An aspartate sits on a strand of the DUF3006 domain-containing protein, directly beside an arginine of opposite charge. The site around it combines charged and aliphatic strand residues with a leucine-rich helical surface. The variants ranked here derive from an 85-residue minibinder directed at this site.

Target sequence: MDGTYTGVVDRIEDGEIAVILLEEDEQVIEQVDIPADRLPEPARTDGGVLSVTLEDSEVVSMEYRPDATRERRESVQEKLDRLSERLSDREE

Starting binder sequence: SLFKYPPRKKFLEKGAEIVREIMSSEVFKKMSVEDQARVFALVALAAPRRTMAMAIVKVATETMHPYLSEEEKEKFDGIMKEVMQ

Predicted complex (target, then binder):
Amino acid sequence: MDGTYTGVVDRIEDGEIAVILLEEDEQVIEQVDIPADRLPEPARTDGGVLSVTLEDSEVVSMEYRPDATRERRESVQEKLDRLSERLSDREE
Amino acid sequence: SLFKYPPRKKFLEKGAEIVREIMSSEVFKKMSVEDQARVFALVALAAPRRTMAMAIVKVATETMHPYLSEEEKEKFDGIMKEVMQ
């Protein structure tokens, strides 16, 4: 598996292993587990967005994407608001 | 498949508890299929981890599908897809 992917930090298990979900076309296609100390420090937060480069299915580089992290959080909030509004519109 | 990397068992067990609790509600039972899907989507999007969101979507889909017509499945799955994007 080669290429550059959007990665989302899902969790850090036991403070030692970062679980990163790789996405393509807004779908999770792969999970990679790496030592947490390989994460850029700003990305050590739930939902942190990375650009992850793989060569031969190995992580060769990662870059924290602060604008993408903010955009993802805003997109989730917009979906929450829209779904909540649709349910509220069911009042009689 | 919607779940190339399905959630681990602990997340699926927690998802099953959440889905069962939602489905036991009399308010939920009276909702349309679209609104039932929106409730599951809201709960999944509110989860603090994407793996937990995926678990809720997977369990809700597998639990609801046997009760849905093909048309209702399309509506349900369309709304669930918003969580996965």

All structures are computer models, and every effect on binding is predicted from them rather than measured. Each step applies one edit to the incumbent, the best design up to that point.

## Step 1: Leu45Met

Leu45Met replaces a leucine in binder helix 3 that rests against target Lys79 and Leu80. The predicted consequence for complex formation is a loss. The variant cannot be placed reliably on the target, so its contacts are unknown. A flexible methionine may fit this surface less well than the branched leucine, which stays.

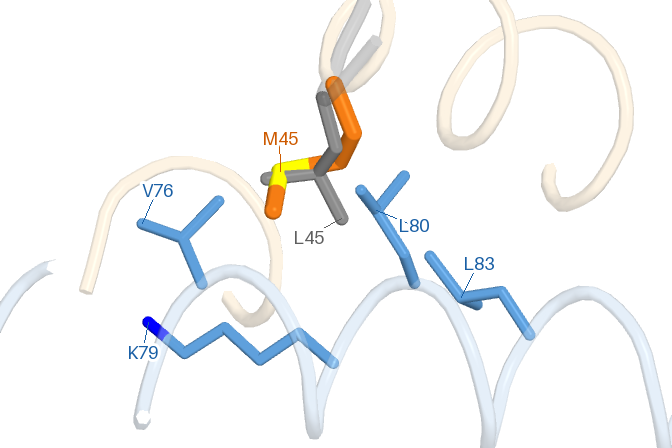
Leu45Met near target Val76, Lys79, Leu80 and Leu83, with the old side chain gray, the new one orange and target residues blue. Dashes in these pictures mark polar contacts in a single prediction; the text goes by what most predictions agree on, which may be fewer bonds.

## Step 2: Thr51Asp

Thr51Asp alters a threonine in binder helix 4 that hydrogen-bonds to target Asp10 and Arg11, its backbone also bonding to Asp10. Against the incumbent, the edit is predicted to give a poorer binder. No dependable bound structure emerges, but repulsion between the new carboxylate and Asp10 is a plausible cause. The edit is dropped.

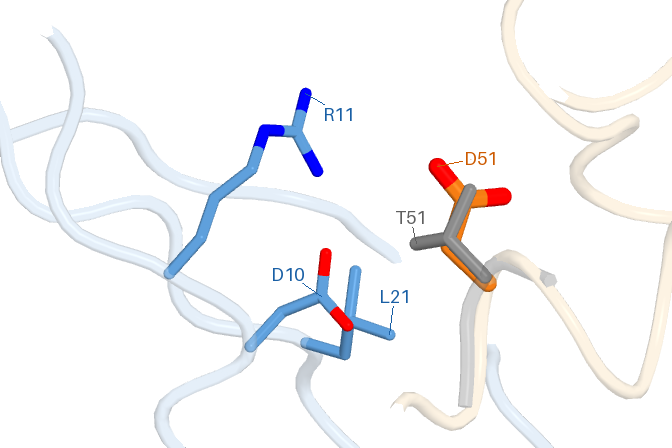
Thr51Asp with target Asp10, Arg11 and Leu21.

## Step 3: Gln85Tyr

Gln85Tyr changes the binder's C-terminal residue, which lies against target Glu26 and makes a backbone hydrogen bond to Lys79. The variant should bind about as well as the incumbent. The tyrosine only grazes target Glu26, Gln27 and Val76, and binder Arg50 loses contact with target Val28. The ring apparently finds no snug seat, and the incumbent stands.

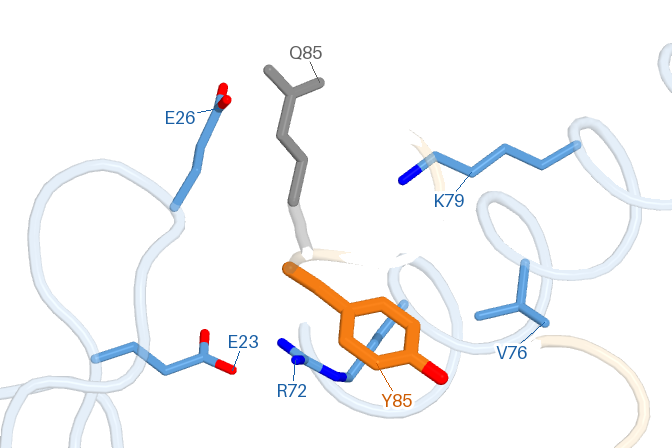
Gln85Tyr with target Glu23, Glu26, Arg72, Val76 and Lys79.

## Step 4: Ala41Val

Ala41Val enlarges a residue of binder helix 3 that touches target Leu83. Given this edit, binding is expected to be diminished. The modelled complex is too uncertain to supply contacts. Valine may crowd Leu83, and its β-branched side chain generally suits a helix less well than alanine does. Ala41 is retained.

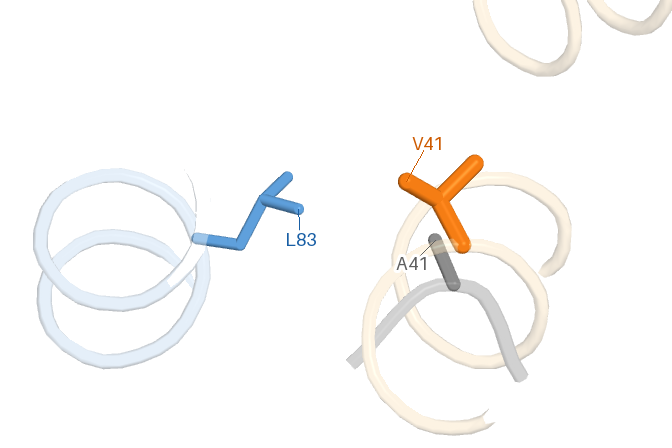
Ala41Val beside target Leu83.

## Step 5: Gln85Trp

Gln85Trp puts an indole in place of the binder's terminal glutamine, which contacts target Glu26 and, through its backbone, Lys79. Taken on its own, the edit appears neutral for predicted binding. Tryptophan lies against target Glu26 and Arg72, and its backbone bond moves to Arg72, while binder Leu42 loses contact with target Leu87. These changes may offset one another, and the edit is not kept.

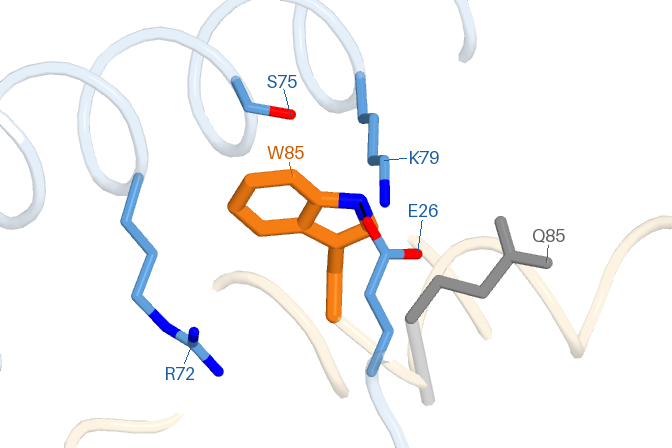
Gln85Trp with target Glu26, Arg72, Ser75 and Lys79.

## Step 6: Ser32Gln

Ser32Gln lengthens a binder loop residue that has no persistent contact with the target. Here the edit keeps computed binding roughly steady. Glutamine likewise finds no lasting partner, which suggests that the position lies outside the working interface. Ser32 remains.

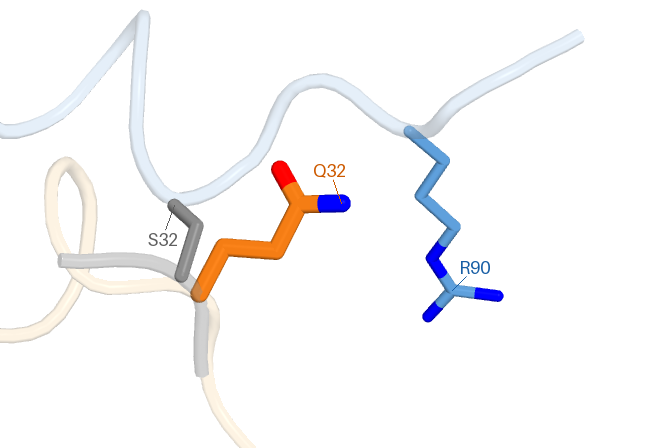
Ser32Gln with target Arg90.

## Step 7: Leu42Ile

Leu42Ile moves the branch point of a side chain in binder helix 3 that meets target Leu80, Leu83, Ser84 and Leu87. The predicted consequence for complex formation is a gain, and the variant becomes the incumbent.

Isoleucine touches only Leu83 in this model. Binder Ala41 and Gln85 lose their respective contacts with target Leu83 and Glu26, and binder Arg8 no longer lies close to target Arg11. Relief of that repulsion could help, but the otherwise sparser contacts do not readily explain the gain.

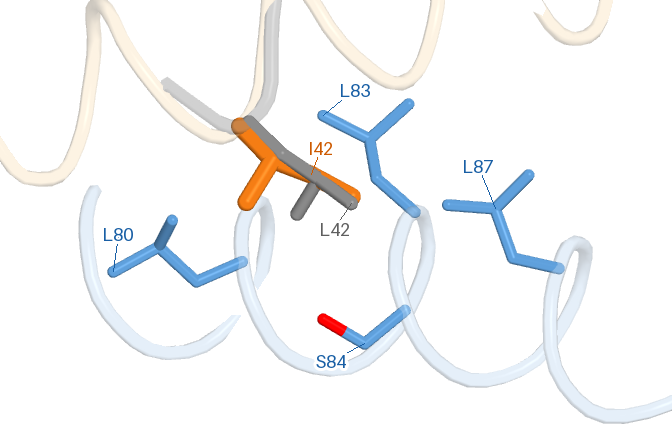
Leu42Ile with target Leu80, Leu83, Ser84 and Leu87.

## Step 8: Arg38Tyr

Arg38Tyr replaces an arginine in binder helix 3 that lies along target Leu83, Arg86 and Leu87, close to the positive charge of Arg86. Against the incumbent, the edit is predicted to leave a weaker binder. Tyrosine still meets Leu83 and Arg86 but exchanges Leu87 for target Arg90. Removing the like-charge pairing is evidently not enough, perhaps because a rigid ring follows this surface less well than arginine's flexible chain. Arg38 stays.

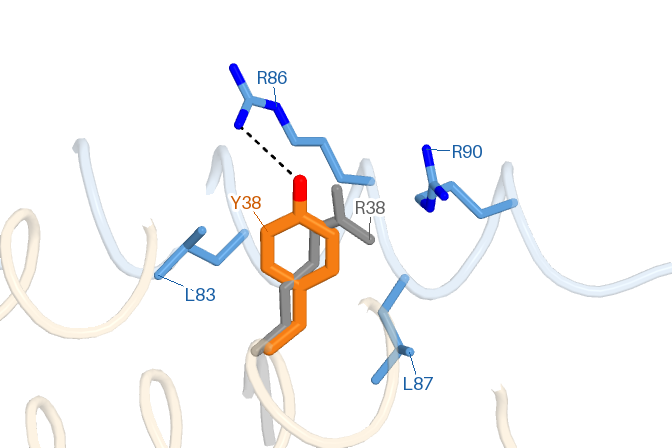
Arg38Tyr with target Leu83, Arg86, Leu87 and Arg90.

## Step 9: Thr51Ala

Thr51Ala trims the binder threonine that hydrogen-bonds to target Asp10 and Arg11. The variant is expected to bind far less tightly than the incumbent and is set aside. Its position on the target is unresolved. A methyl side chain probably gives up threonine's polar bonds while offering too little surface to compensate.

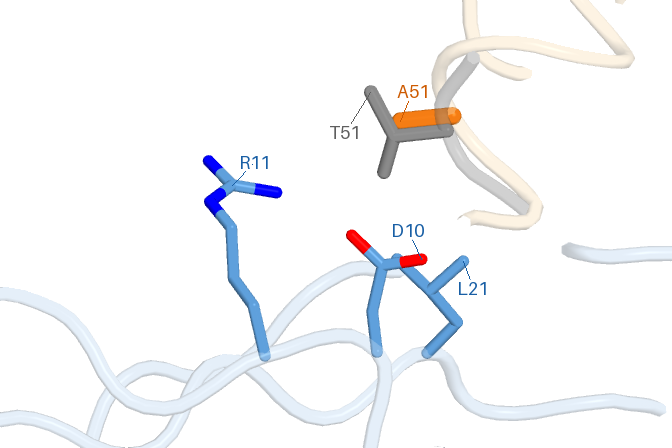
Thr51Ala with target Asp10, Arg11 and Leu21.

## Step 10: Glu82Asp

Glu82Asp shortens a residue in binder helix 5 that forms a salt bridge with target Arg82 and a backbone hydrogen bond to target Lys79. Given this edit, the model would expect essentially unaltered binding. Aspartate preserves both interactions, and binder Arg50 gains a hydrogen bond to the backbone of target Glu26. Either acid seems able to reach its partner, and the incumbent keeps glutamate.

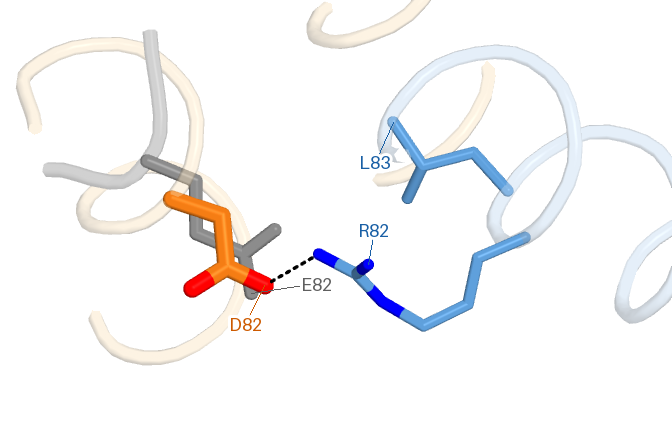
Binder Glu82Asp with target Arg82 and Leu83.

## Step 11: Met54Ile

Met54Ile exchanges the methionine in binder helix 4 that leans on target Val28. By itself, the edit appears binding-neutral in the prediction. Isoleucine maintains the Val28 contact, while binder Arg8 again approaches target Arg11. Both nonpolar side chains probably cover the valine adequately, and Met54 is retained.

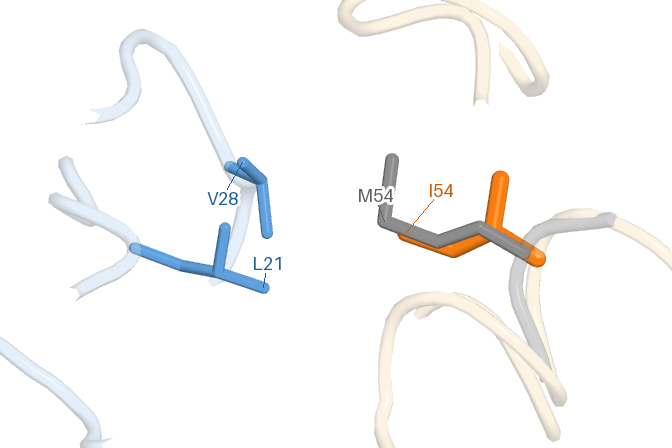
Met54Ile with target Leu21 and Val28.

## Step 12: Thr51Met

Thr51Met substitutes a long, nonpolar side chain for the binder threonine bonded to target Asp10 and Arg11. Here the edit raises predicted binding, and it joins Leu42Ile in the incumbent.

Methionine gives up the hydroxyl's hydrogen bonds and reaches target Leu21. The position seems to need a productive side-chain contact, with hydrophobic packing serving better than threonine's polar bonds. This reading also fits alanine, which is probably too short for either, and aspartate, which would bring negative charge toward Asp10.

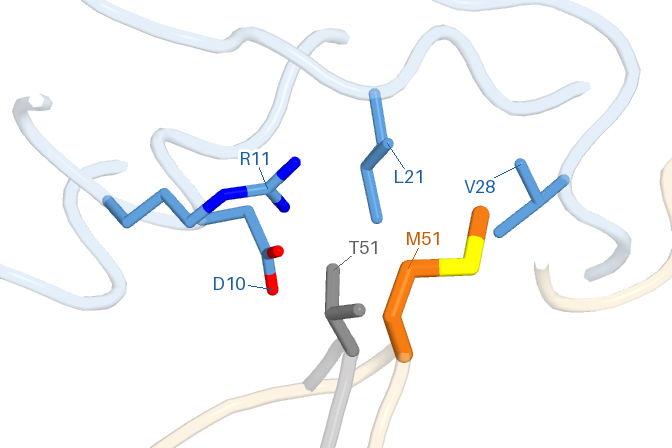
Thr51Met with target Asp10, Arg11, Leu21 and Val28.

## Step 13: Arg38Tyr

Arg38Tyr is now applied to the Met51 incumbent, in which binder Arg38 still runs along target Leu83, Arg86 and Leu87. For complex formation, the computed result is a loss. This time tyrosine keeps all those neighbors and hydrogen-bonds to Arg86, and binder Glu34 gains a salt bridge to target Arg90. Elsewhere, binder Tyr5 loses a backbone hydrogen bond that the incumbent makes with target Val28. That loss may contribute, but the local contacts do not explain why tyrosine falls behind in both backgrounds. Arg38 again stays.

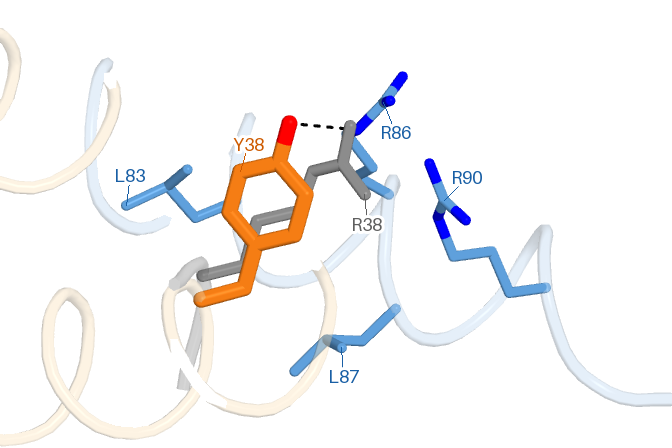
Arg38Tyr alongside target Leu83, Arg86, Leu87 and Arg90.

## Step 14: Arg49Ser

Arg49Ser replaces a binder loop arginine that presses against the similarly charged target Arg11. Its salt bridge to target Asp46, present in the starting model, is absent from the incumbent. The edit is predicted to give a far better binder than the incumbent and is carried forward.

Serine settles against target Asp10. The likely benefit is the removal of a bulky, positive side chain from beside Arg11, leaving a small neutral residue that fits close to the strand.

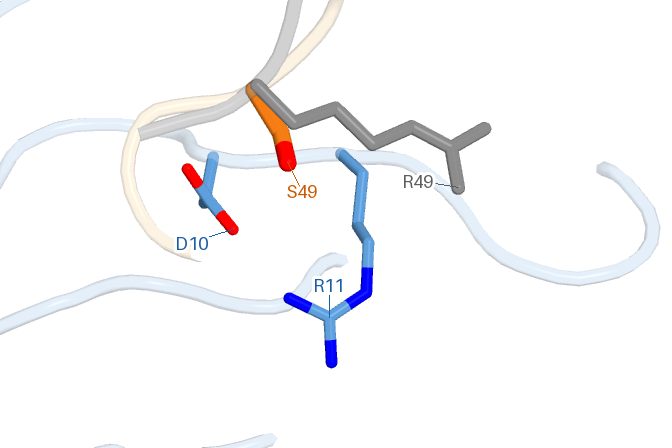
Arg49Ser with target Asp10 and Arg11.

## Step 15: Tyr5Phe

Tyr5Phe removes the hydroxyl from a binder loop residue that lies across target Val28, Ile29, Glu30 and Gln31 and bonds backbone to backbone with Val28. By prediction, the variant should bind about as well as the incumbent. Phenylalanine reproduces all these contacts, suggesting that the hydroxyl adds little. Tyr5 remains.

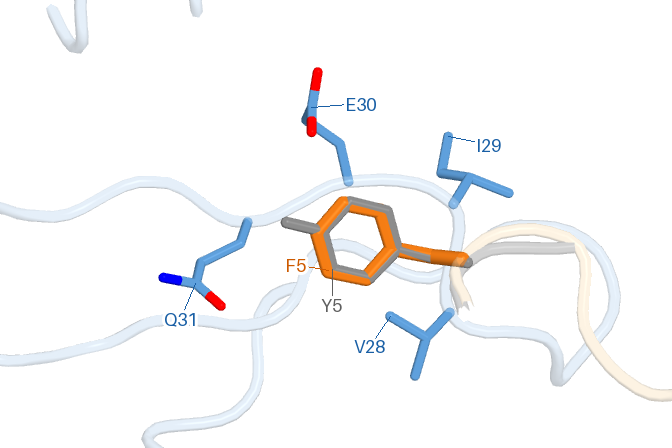
Tyr5Phe with target Val28, Ile29, Glu30 and Gln31.

## Step 16: Tyr5Ile

Tyr5Ile puts a branched aliphatic side chain in place of the same binder ring, which spans target Val28 through Gln31. Given this edit, binding is expected to be greatly diminished, and the incumbent stands.

Isoleucine touches only Ile29 and Glu30, and the backbone bond to Val28 disappears. Binder Arg8 gains a salt bridge to target Glu13 but also comes near target Arg11. Since phenylalanine is tolerated, a flat ring probably both covers the strand and helps position the backbone for pairing.

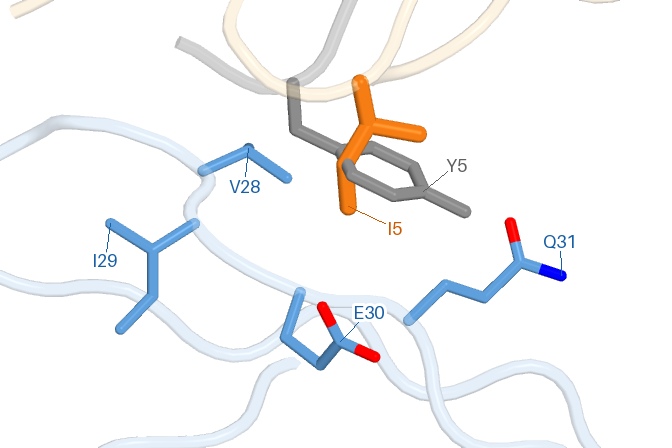
Tyr5Ile with target Val28, Ile29, Glu30 and Gln31.

## The resulting design

The best design of the series carries Leu42Ile, Arg49Ser and Thr51Met. It is predicted to bind far better than the starting design, and its interface is modelled with confidence.

Final binder sequence: SLFKYPPRKKFLEKGAEIVREIMSSEVFKKMSVEDQARVFAIVALAAPSRMMAMAIVKVATETMHPYLSEEEKEKFDGIMKEVMQ

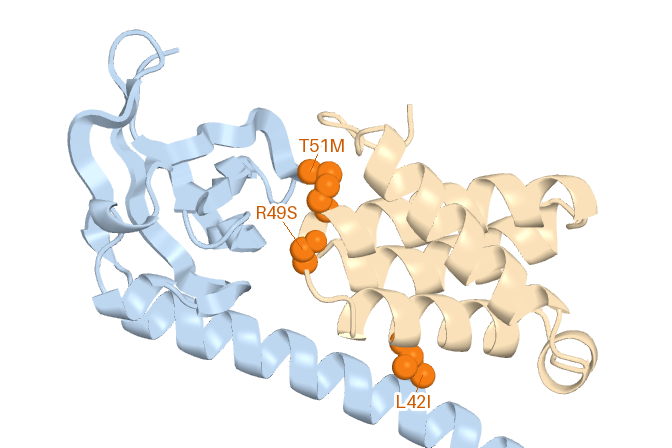
The whole final complex, with the target pale blue, the binder pale orange and the side chains that differ from the start as orange spheres.

## What the predictions favor

Against the target's strands, the predictions favor an aromatic ring at binder position 5, a small neutral residue such as serine at 49, and a long nonpolar side chain at 51 that reaches target Leu21. In the final model, the backbones of binder Arg50 and Met51 hydrogen-bond to target Asp10, and Arg50 pairs with target Glu23. Methionine and isoleucine serve similarly at binder position 54, against target Val28.

Against the target's helical leucines, the favored binder residues are Arg38, a small Ala41, Ile42 and Leu45. In the final model Ile42 meets both Leu83 and Leu87, and Ala41 again touches Leu83. Either acid at binder position 82 pairs with target Arg82. Binder Asp35 pairs with target Arg90, although its contribution, like that of Arg50, is untested. The edits tried at binder positions 32 and 85 make little predicted difference.

The predictions argue most strongly against alanine at binder position 51, isoleucine in place of the ring at 5, and arginine at 49 beside target Arg11. They also disfavor aspartate at 51, tyrosine at 38, valine at 41 and methionine at 45.